# Side-chain replacements in a minibinder for a Fulvivirga carrier domain-containing protein

The target is a carrier domain-containing protein from Fulvivirga.

Target sequence: MNITDNKKMTEVNPEINNQVVAFISAHTGIDEIDEHENIFESGLVNSLFAIELMTFIEKQFNIKVTIQDLSLDTFSTISKINEFVTAKMTSNV

Starting binder sequence: QIIKFIEAIADDLEEALKSGNPNIINEAINVGKFIRRVMRWLKEDEDDEEKEELIKKIKKLLKKLIKIIKKIVKEYDDEELKELLKELLKQ

Predicted starting complex, target first:
């Protein structure tokens, strides 16, 4: 079974997508979420969920969300969340 | 931007209250914890004169959120939410 190999390939960037998708799916009950779909404009989630998402991201990836980072655009798609987290994790180096 | 983020939260929380959302208590608690977090951030930058106008705008919006939470406390007698509201008002 190639599940273990697939997991290794996702450790750097796709791991972030997988964990974010899992979190959103757990709260919405929706398994198939387009990574470029705006989850707030589509009505998939509302701004109250963004608070939970911010908290999840900080804890899961051990990063800090600052006042300048706070916008619905930052968290608007799975792809943008990945970009945000990756940028924050890279700046810790 | 943070201003639009907080405005959206206020709109959505007020809508949840008006619609009788069964999760309103949990949503209000999450918003209250968010307010506490933003207040902590504002205190870290309180002396920054470049951010003075932004900080004032954010404080005004946080007061709006607290007013909505007060409405929820008045309608729903939840102990955890009441304790959180007391904490926010001490600030």

All structures are computed models of the binder with its target, and all binding outcomes are predictions drawn from them, not measurements.

## Trial 1: I2Q, L13E, E27M, V31A

In the starting binder, the first parent, Ile2 rests on target Ile67 and Leu70, and Glu27 on target Leu48. Binder Leu13 and Val31 graze that same leucine. The prediction is that these four replacements greatly weaken binding.

Gln2 keeps its neighbors and adds a hydrogen bond to the backbone of target Ile67, while binder Arg37 loses target Met54. Placing polar groups beside hydrophobic residues may cost more than the new bond repays, but no single cause is isolated.

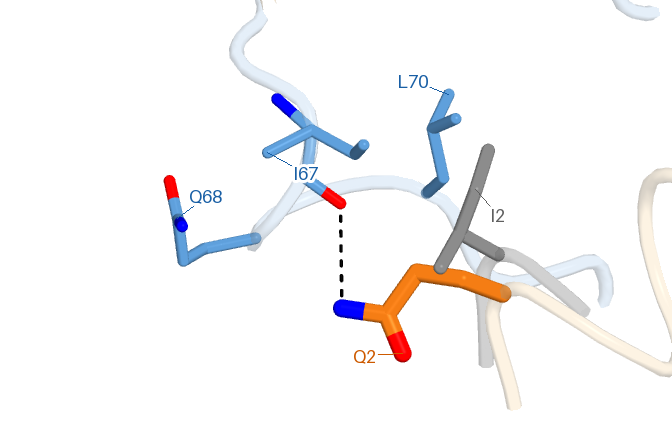
I2Q beside target Ile67, Gln68 and Leu70, with the old side chain gray, the new one orange and target residues blue. Each close-up shows one of several predicted models, with close polar atoms joined by dashes; the text counts only contacts that most of the models share.

## Trial 2: Q1Y

Gln1, at the binder's amino terminus, only brushes target Leu70 and Ser71. Carrying Q1Y, the binder is predicted to bind worse than the parent.

Tyr1 makes the same marginal contacts, so the ring finds no new packing. The contacts do not explain the loss.

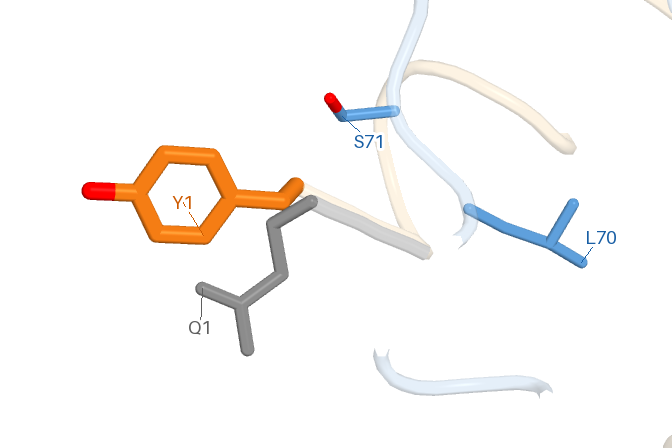
Q1Y beside target Leu70 and Ser71.

## Trial 3: A8F, D12V, W41I, I58W

In binder helix 1, Asp12 and the backbone of Ala8 hydrogen-bond to target Ser47. Binder Trp41 lies against target Ile67, and binder Ile58 has no steady target partner. What these replacements do, in the model, is sharply reduce binding.

No reliable bound arrangement emerges. Valine cannot reproduce a carboxylate's hydrogen bonds, and phenylalanine may crowd the site, though the other changes could also contribute.

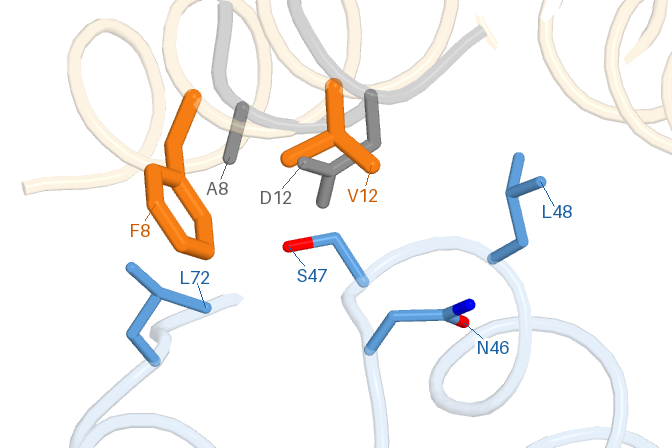
D12V and A8F with target Asn46, Ser47, Leu48 and Leu72.

## Trial 4: I2L, F5V, D12Y, V31L

Binder Phe5 sits against target Ala50, Leu70, Ser71 and Leu72, and binder Ile2 against target Ile67 and Leu70. Binder Asp12 bonds to target Ser47, while Val31 is peripheral. The expectation is that this combination greatly weakens binding.

The model cannot place the binder with confidence. Shrinking the aromatic side chain while removing the carboxylate plausibly undermines both packing and hydrogen bonding along helix 1.

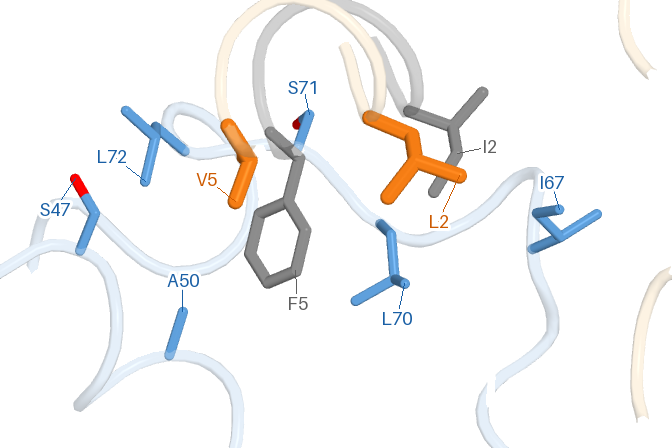
F5V and I2L with target Ser47, Ala50, Ile67, Leu70, Ser71 and Leu72.

## Trial 5: Q1W, I2L, D12E, R37N

Binder Gln1 and Ile2 lie by target Leu70, and Asp12 meets target Asn46, Ser47 and Leu48. Arg37, in binder helix 2, touches target Met54 and forms a salt bridge with target Glu58. With these replacements, the binder is predicted to bind far worse than the parent.

Its position on the target becomes uncertain. Asparagine cannot form the salt bridge, and glutamate, although it preserves aspartate's charge, may be too long for the same hydrogen bonds. Neither effect is tested alone.

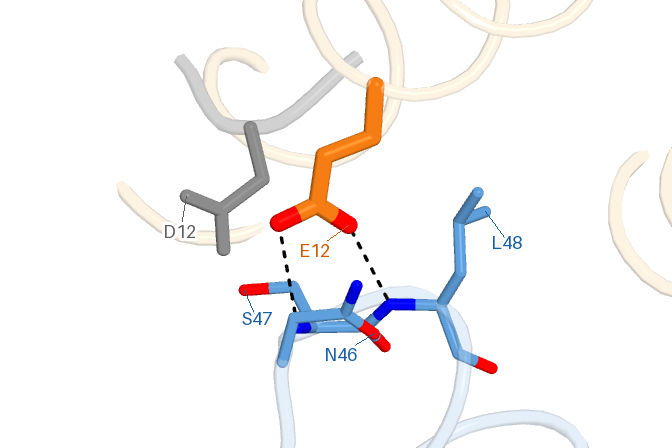
D12E beside target Asn46, Ser47 and Leu48.

## Trial 6: Q1S

Serine replaces binder Gln1, which grazes target Leu70 and Ser71. The computed effect of Q1S is to boost binding, and this variant becomes the parent.

Ser1 touches the same residues just as lightly, so the contacts offer no explanation. Taken with Q1Y, the result suggests that a small side chain suits this terminus.

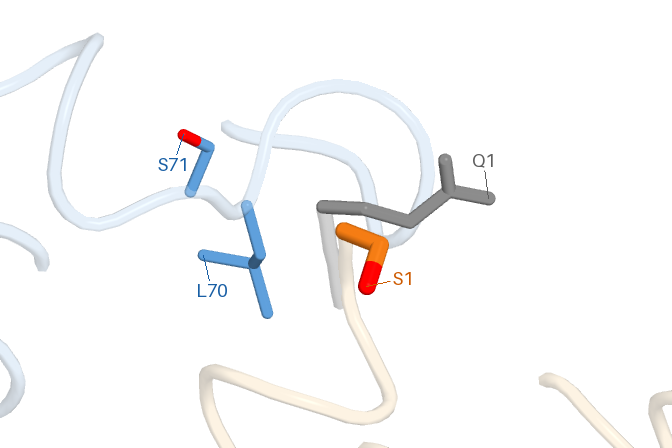
Q1S beside target Leu70 and Ser71.

## Trial 7: I2L, I9F, E27Q, F34Y

Binder Phe34 covers target Ile51, Met54 and Leu70. Binder Ile2 meets target Ile67 and Leu70, Ile9 meets target Ser47 and Ile51, and Glu27 meets target Leu48. The prediction is that the set greatly weakens binding.

Leu2 loses target Leu70, Tyr34 loses target Met54, and Phe9 lacks the backbone hydrogen bond that Ile9 makes to target Ser47. Even chemically similar side chains appear, together, to spoil the fit.

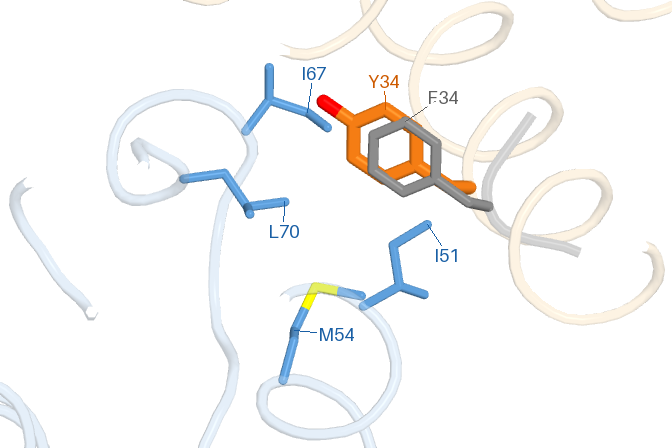
F34Y with target Ile51, Met54, Ile67 and Leu70.

## Trial 8: E27H

Glu27, in binder helix 2, leans on target Leu48 near the like charge of target Glu52. Carrying E27H, the binder is expected to bind much like the parent, which is retained.

His27 keeps the leucine contact and removes the charge opposition, while binder Phe34 loses target Met54. Either the repulsion matters little or the changes offset each other.

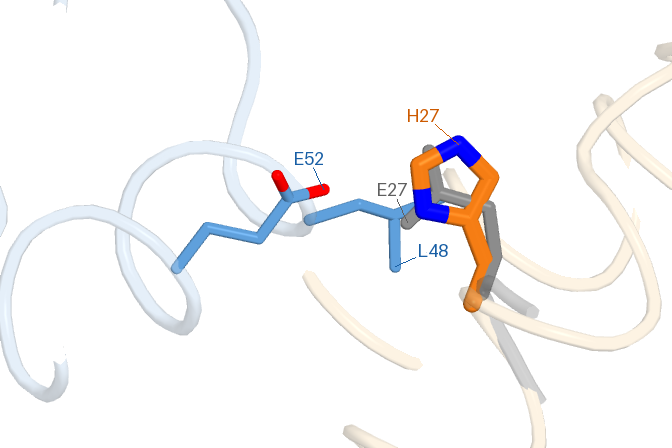
E27H beside target Leu48 and Glu52.

## Trial 9: L13Y

Leu13, in binder helix 1, makes glancing contact with target Leu48. What L13Y does, in the model, is reduce binding.

Tyr13 is equally peripheral, leaving the loss unexplained by contacts. The larger, more polar ring may fit poorly within the binder itself.

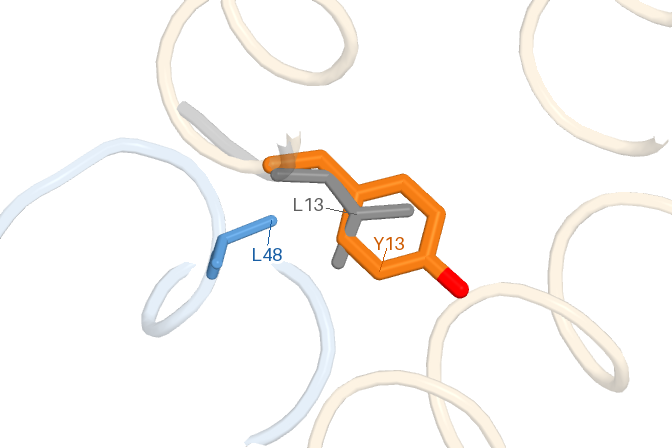
L13Y beside target Leu48.

## Trial 10: I24V

Ile24, in binder helix 2, has no lasting contact with the target. The expectation is that I24V leaves binding about unchanged, and it is not kept.

Val24 also stays off the interface. Binder Ile9 gains packing against target Ser47, without evident benefit.

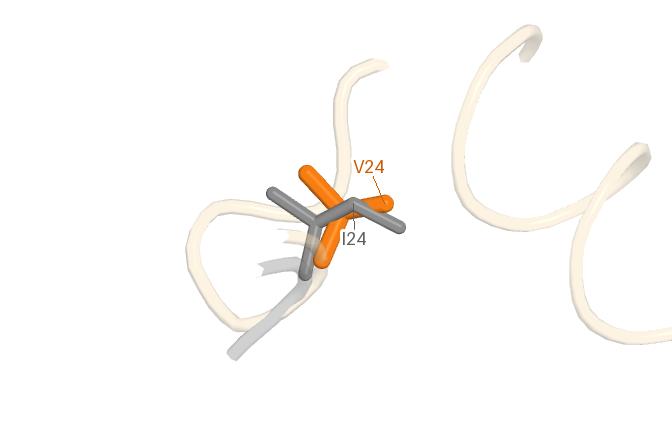
I24V, with no target residue close enough to show.

## Trial 11: K51M

Lys51, in binder helix 3, just reaches target Gln68. With K51M, the binder is predicted to bind like the parent, which stays in place.

Met51 gives up both the charge and the fleeting contact, suggesting that neither contributes much.

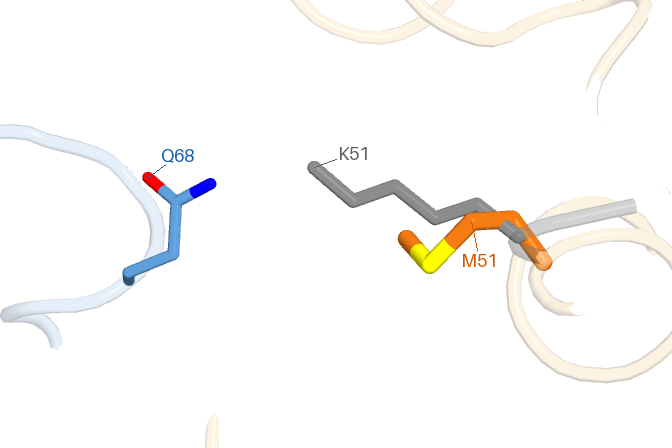
K51M with target Gln68.

## Trial 12: E75K

Glu75, also in binder helix 3, has no steady target partner. The computed effect of E75K is to leave binding essentially as it was, and it is set aside.

Lys75 finds no partner either, which probably explains why the charge reversal is tolerated.

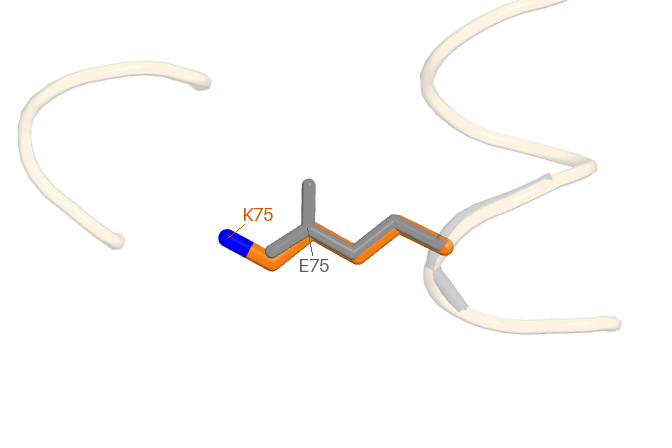
E75K, with no target residue near enough to draw.

## Trial 13: F5N, E27R, N30A, R37I

Binder Phe5 rests on target Ala50, Leu70 and Leu72. In binder helix 2, Glu27 meets target Leu48, Asn30 grazes target Ile51 and Glu52, and Arg37 pairs with target Glu58. The prediction is that these replacements severely weaken binding.

No dependable complex results. Losing the aromatic packing and the salt bridge together is a likely cause, though their shares cannot be separated.

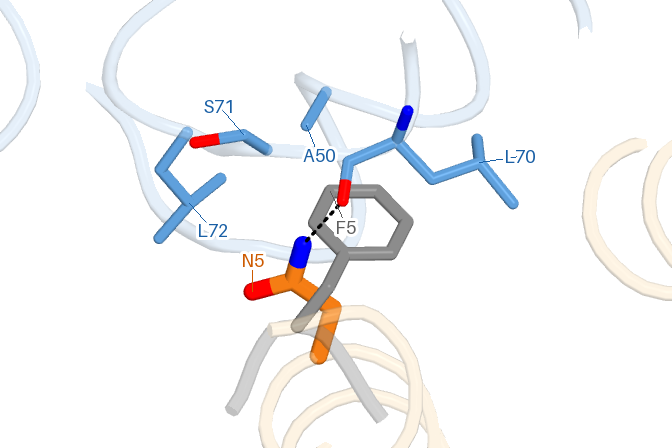
F5N with target Ala50, Leu70, Ser71 and Leu72.

## Trial 14: F5Y, A8V, R37Y, K51R

Binder Phe5 occupies the same hydrophobic patch, and the Ala8 backbone bonds to target Ser47. Binder Arg37 bridges to target Glu58, while Lys51 brushes target Gln68. Carrying all four replacements, the binder is expected to bind far worse than the parent.

Its placement is unresolved. Extra bulk in helix 1 may prevent close approach, and tyrosine at position 37 cannot supply arginine's positive charge.

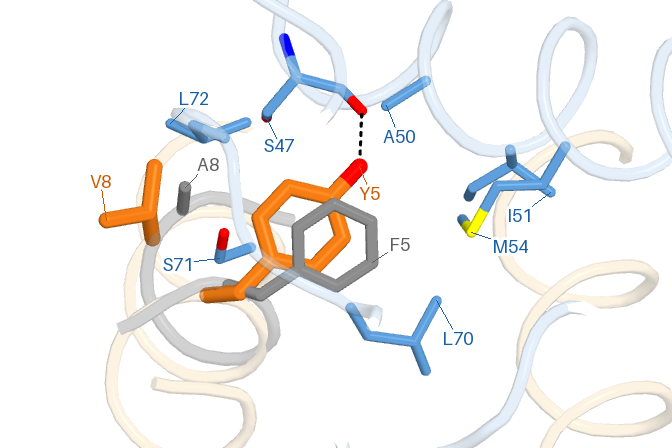
F5Y and A8V with target residues including Ser47, Ala50, Ile51, Leu70 and Leu72.

## Trial 15: K86E

Lys86, in binder helix 4, makes no persistent target contact. What K86E does, in the model, is leave binding much as it was, so the parent stands.

Glu86 likewise stays clear of the target, and charge here appears to matter little.

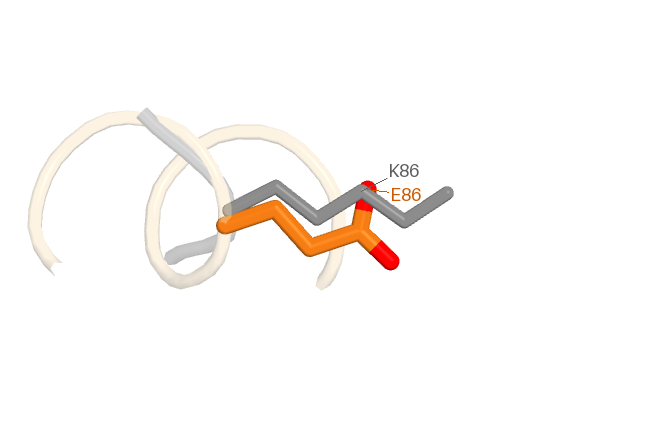
K86E, with no target residue in drawing range.

## Trial 16: F5Y

This replacement adds a hydroxyl to binder Phe5, whose ring contacts target Ala50, Leu70 and Leu72. The expectation is that F5Y weakens binding.

Tyr5 keeps that packing and hydrogen-bonds to the backbone of target Ser47 and Ile51. Binder Trp41 gains a hydrogen bond to target Gln68, while binder Phe34 loses target Met54. Burying a hydroxyl means stripping away its water, and the new bonds may not repay that cost or the adjustment in fit.

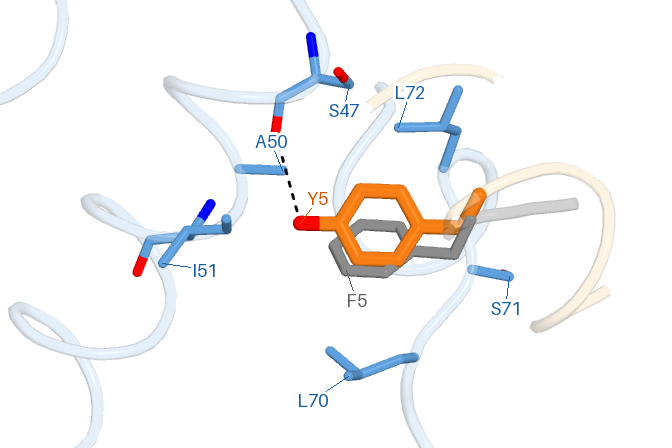
F5Y with target Ser47, Ala50, Ile51, Leu70, Ser71 and Leu72.

## Trial 17: S19T, W41M, D45M, K57R

Trp41, in binder helix 2, lies against target Ile67, whereas binder Ser19, Asp45 and Lys57 have no steady target contacts. With these replacements, the binder is predicted to bind better than the parent, and all four are carried forward.

Met41 reaches target Thr66, Ile67 and Leu70, and Met45 adds its own contact with that isoleucine. Thr19 and Arg57 remain off the interface. Two flexible, nonpolar side chains probably follow this surface better than one rigid ring, although no replacement is isolated.

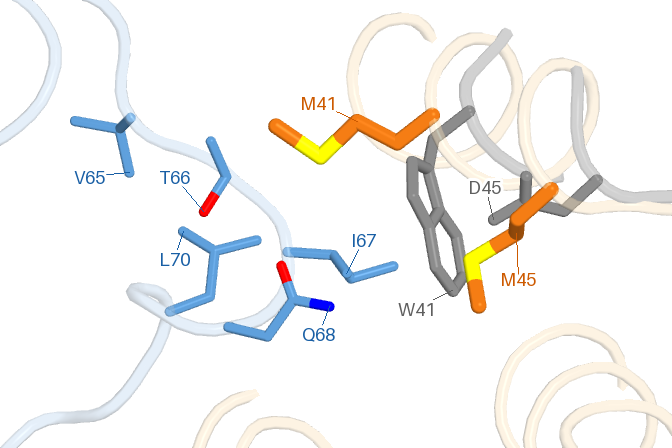
W41M and D45M with target Val65, Thr66, Ile67, Gln68 and Leu70.

## Trial 18: E53R

Glu53, in binder helix 3, has no regular contact with the target. The computed effect of E53R is to leave binding about where it was, and it is not adopted.

Arg53 also lacks a target partner, consistent with the other tolerated charge reversals.

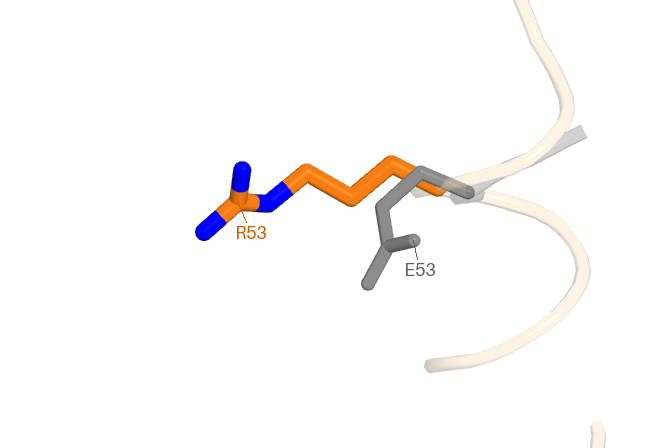
E53R, with no target residue close enough to appear.

## The final design and what the target favors

The best design is that of trial 17, which carries Q1S, S19T, W41M, D45M and K57R. It is predicted to bind better than the starting binder, and its interface is modeled with confidence.

Final binder sequence: SIIKFIEAIADDLEEALKTGNPNIINEAINVGKFIRRVMRMLKEMEDDEEKEELIKRIKKLLKKLIKIIKKIVKEYDDEELKELLKELLKQ

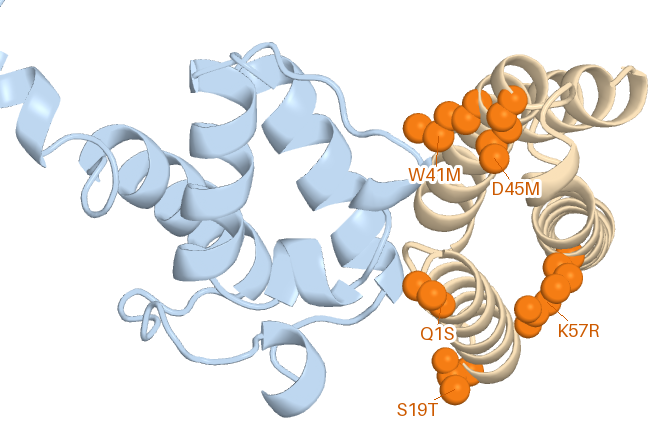
The whole final complex, with the target pale blue, the binder pale orange and side chains that differ from the start as orange spheres.

The predictions favor a hydrophobic face built from binder helices 1 and 2. Ile2 covers target Ile67 and Leu70, Phe5 fits against target Ala50, Leu70 and Leu72, and Ile9 and Phe34 share target Ile51. Flexible nonpolar side chains at binder positions 41 and 45 appear to extend this face around target Ile67.

Polar contacts flank that face. Binder Asp12 and the backbones of Ala8 and Ile9 hold target Ser47, and binder Arg37 pairs with target Glu58. The predictions favor keeping a small residue at position 8, a short carboxylate at 12 and a positive charge at 37, though these positions change only in combinations.

A small serine is preferred at binder position 1. Tyrosine at 1, 5 or 13 is best avoided, as is replacing several established contact residues at once. Charge reversals away from the interface bring no predicted gain.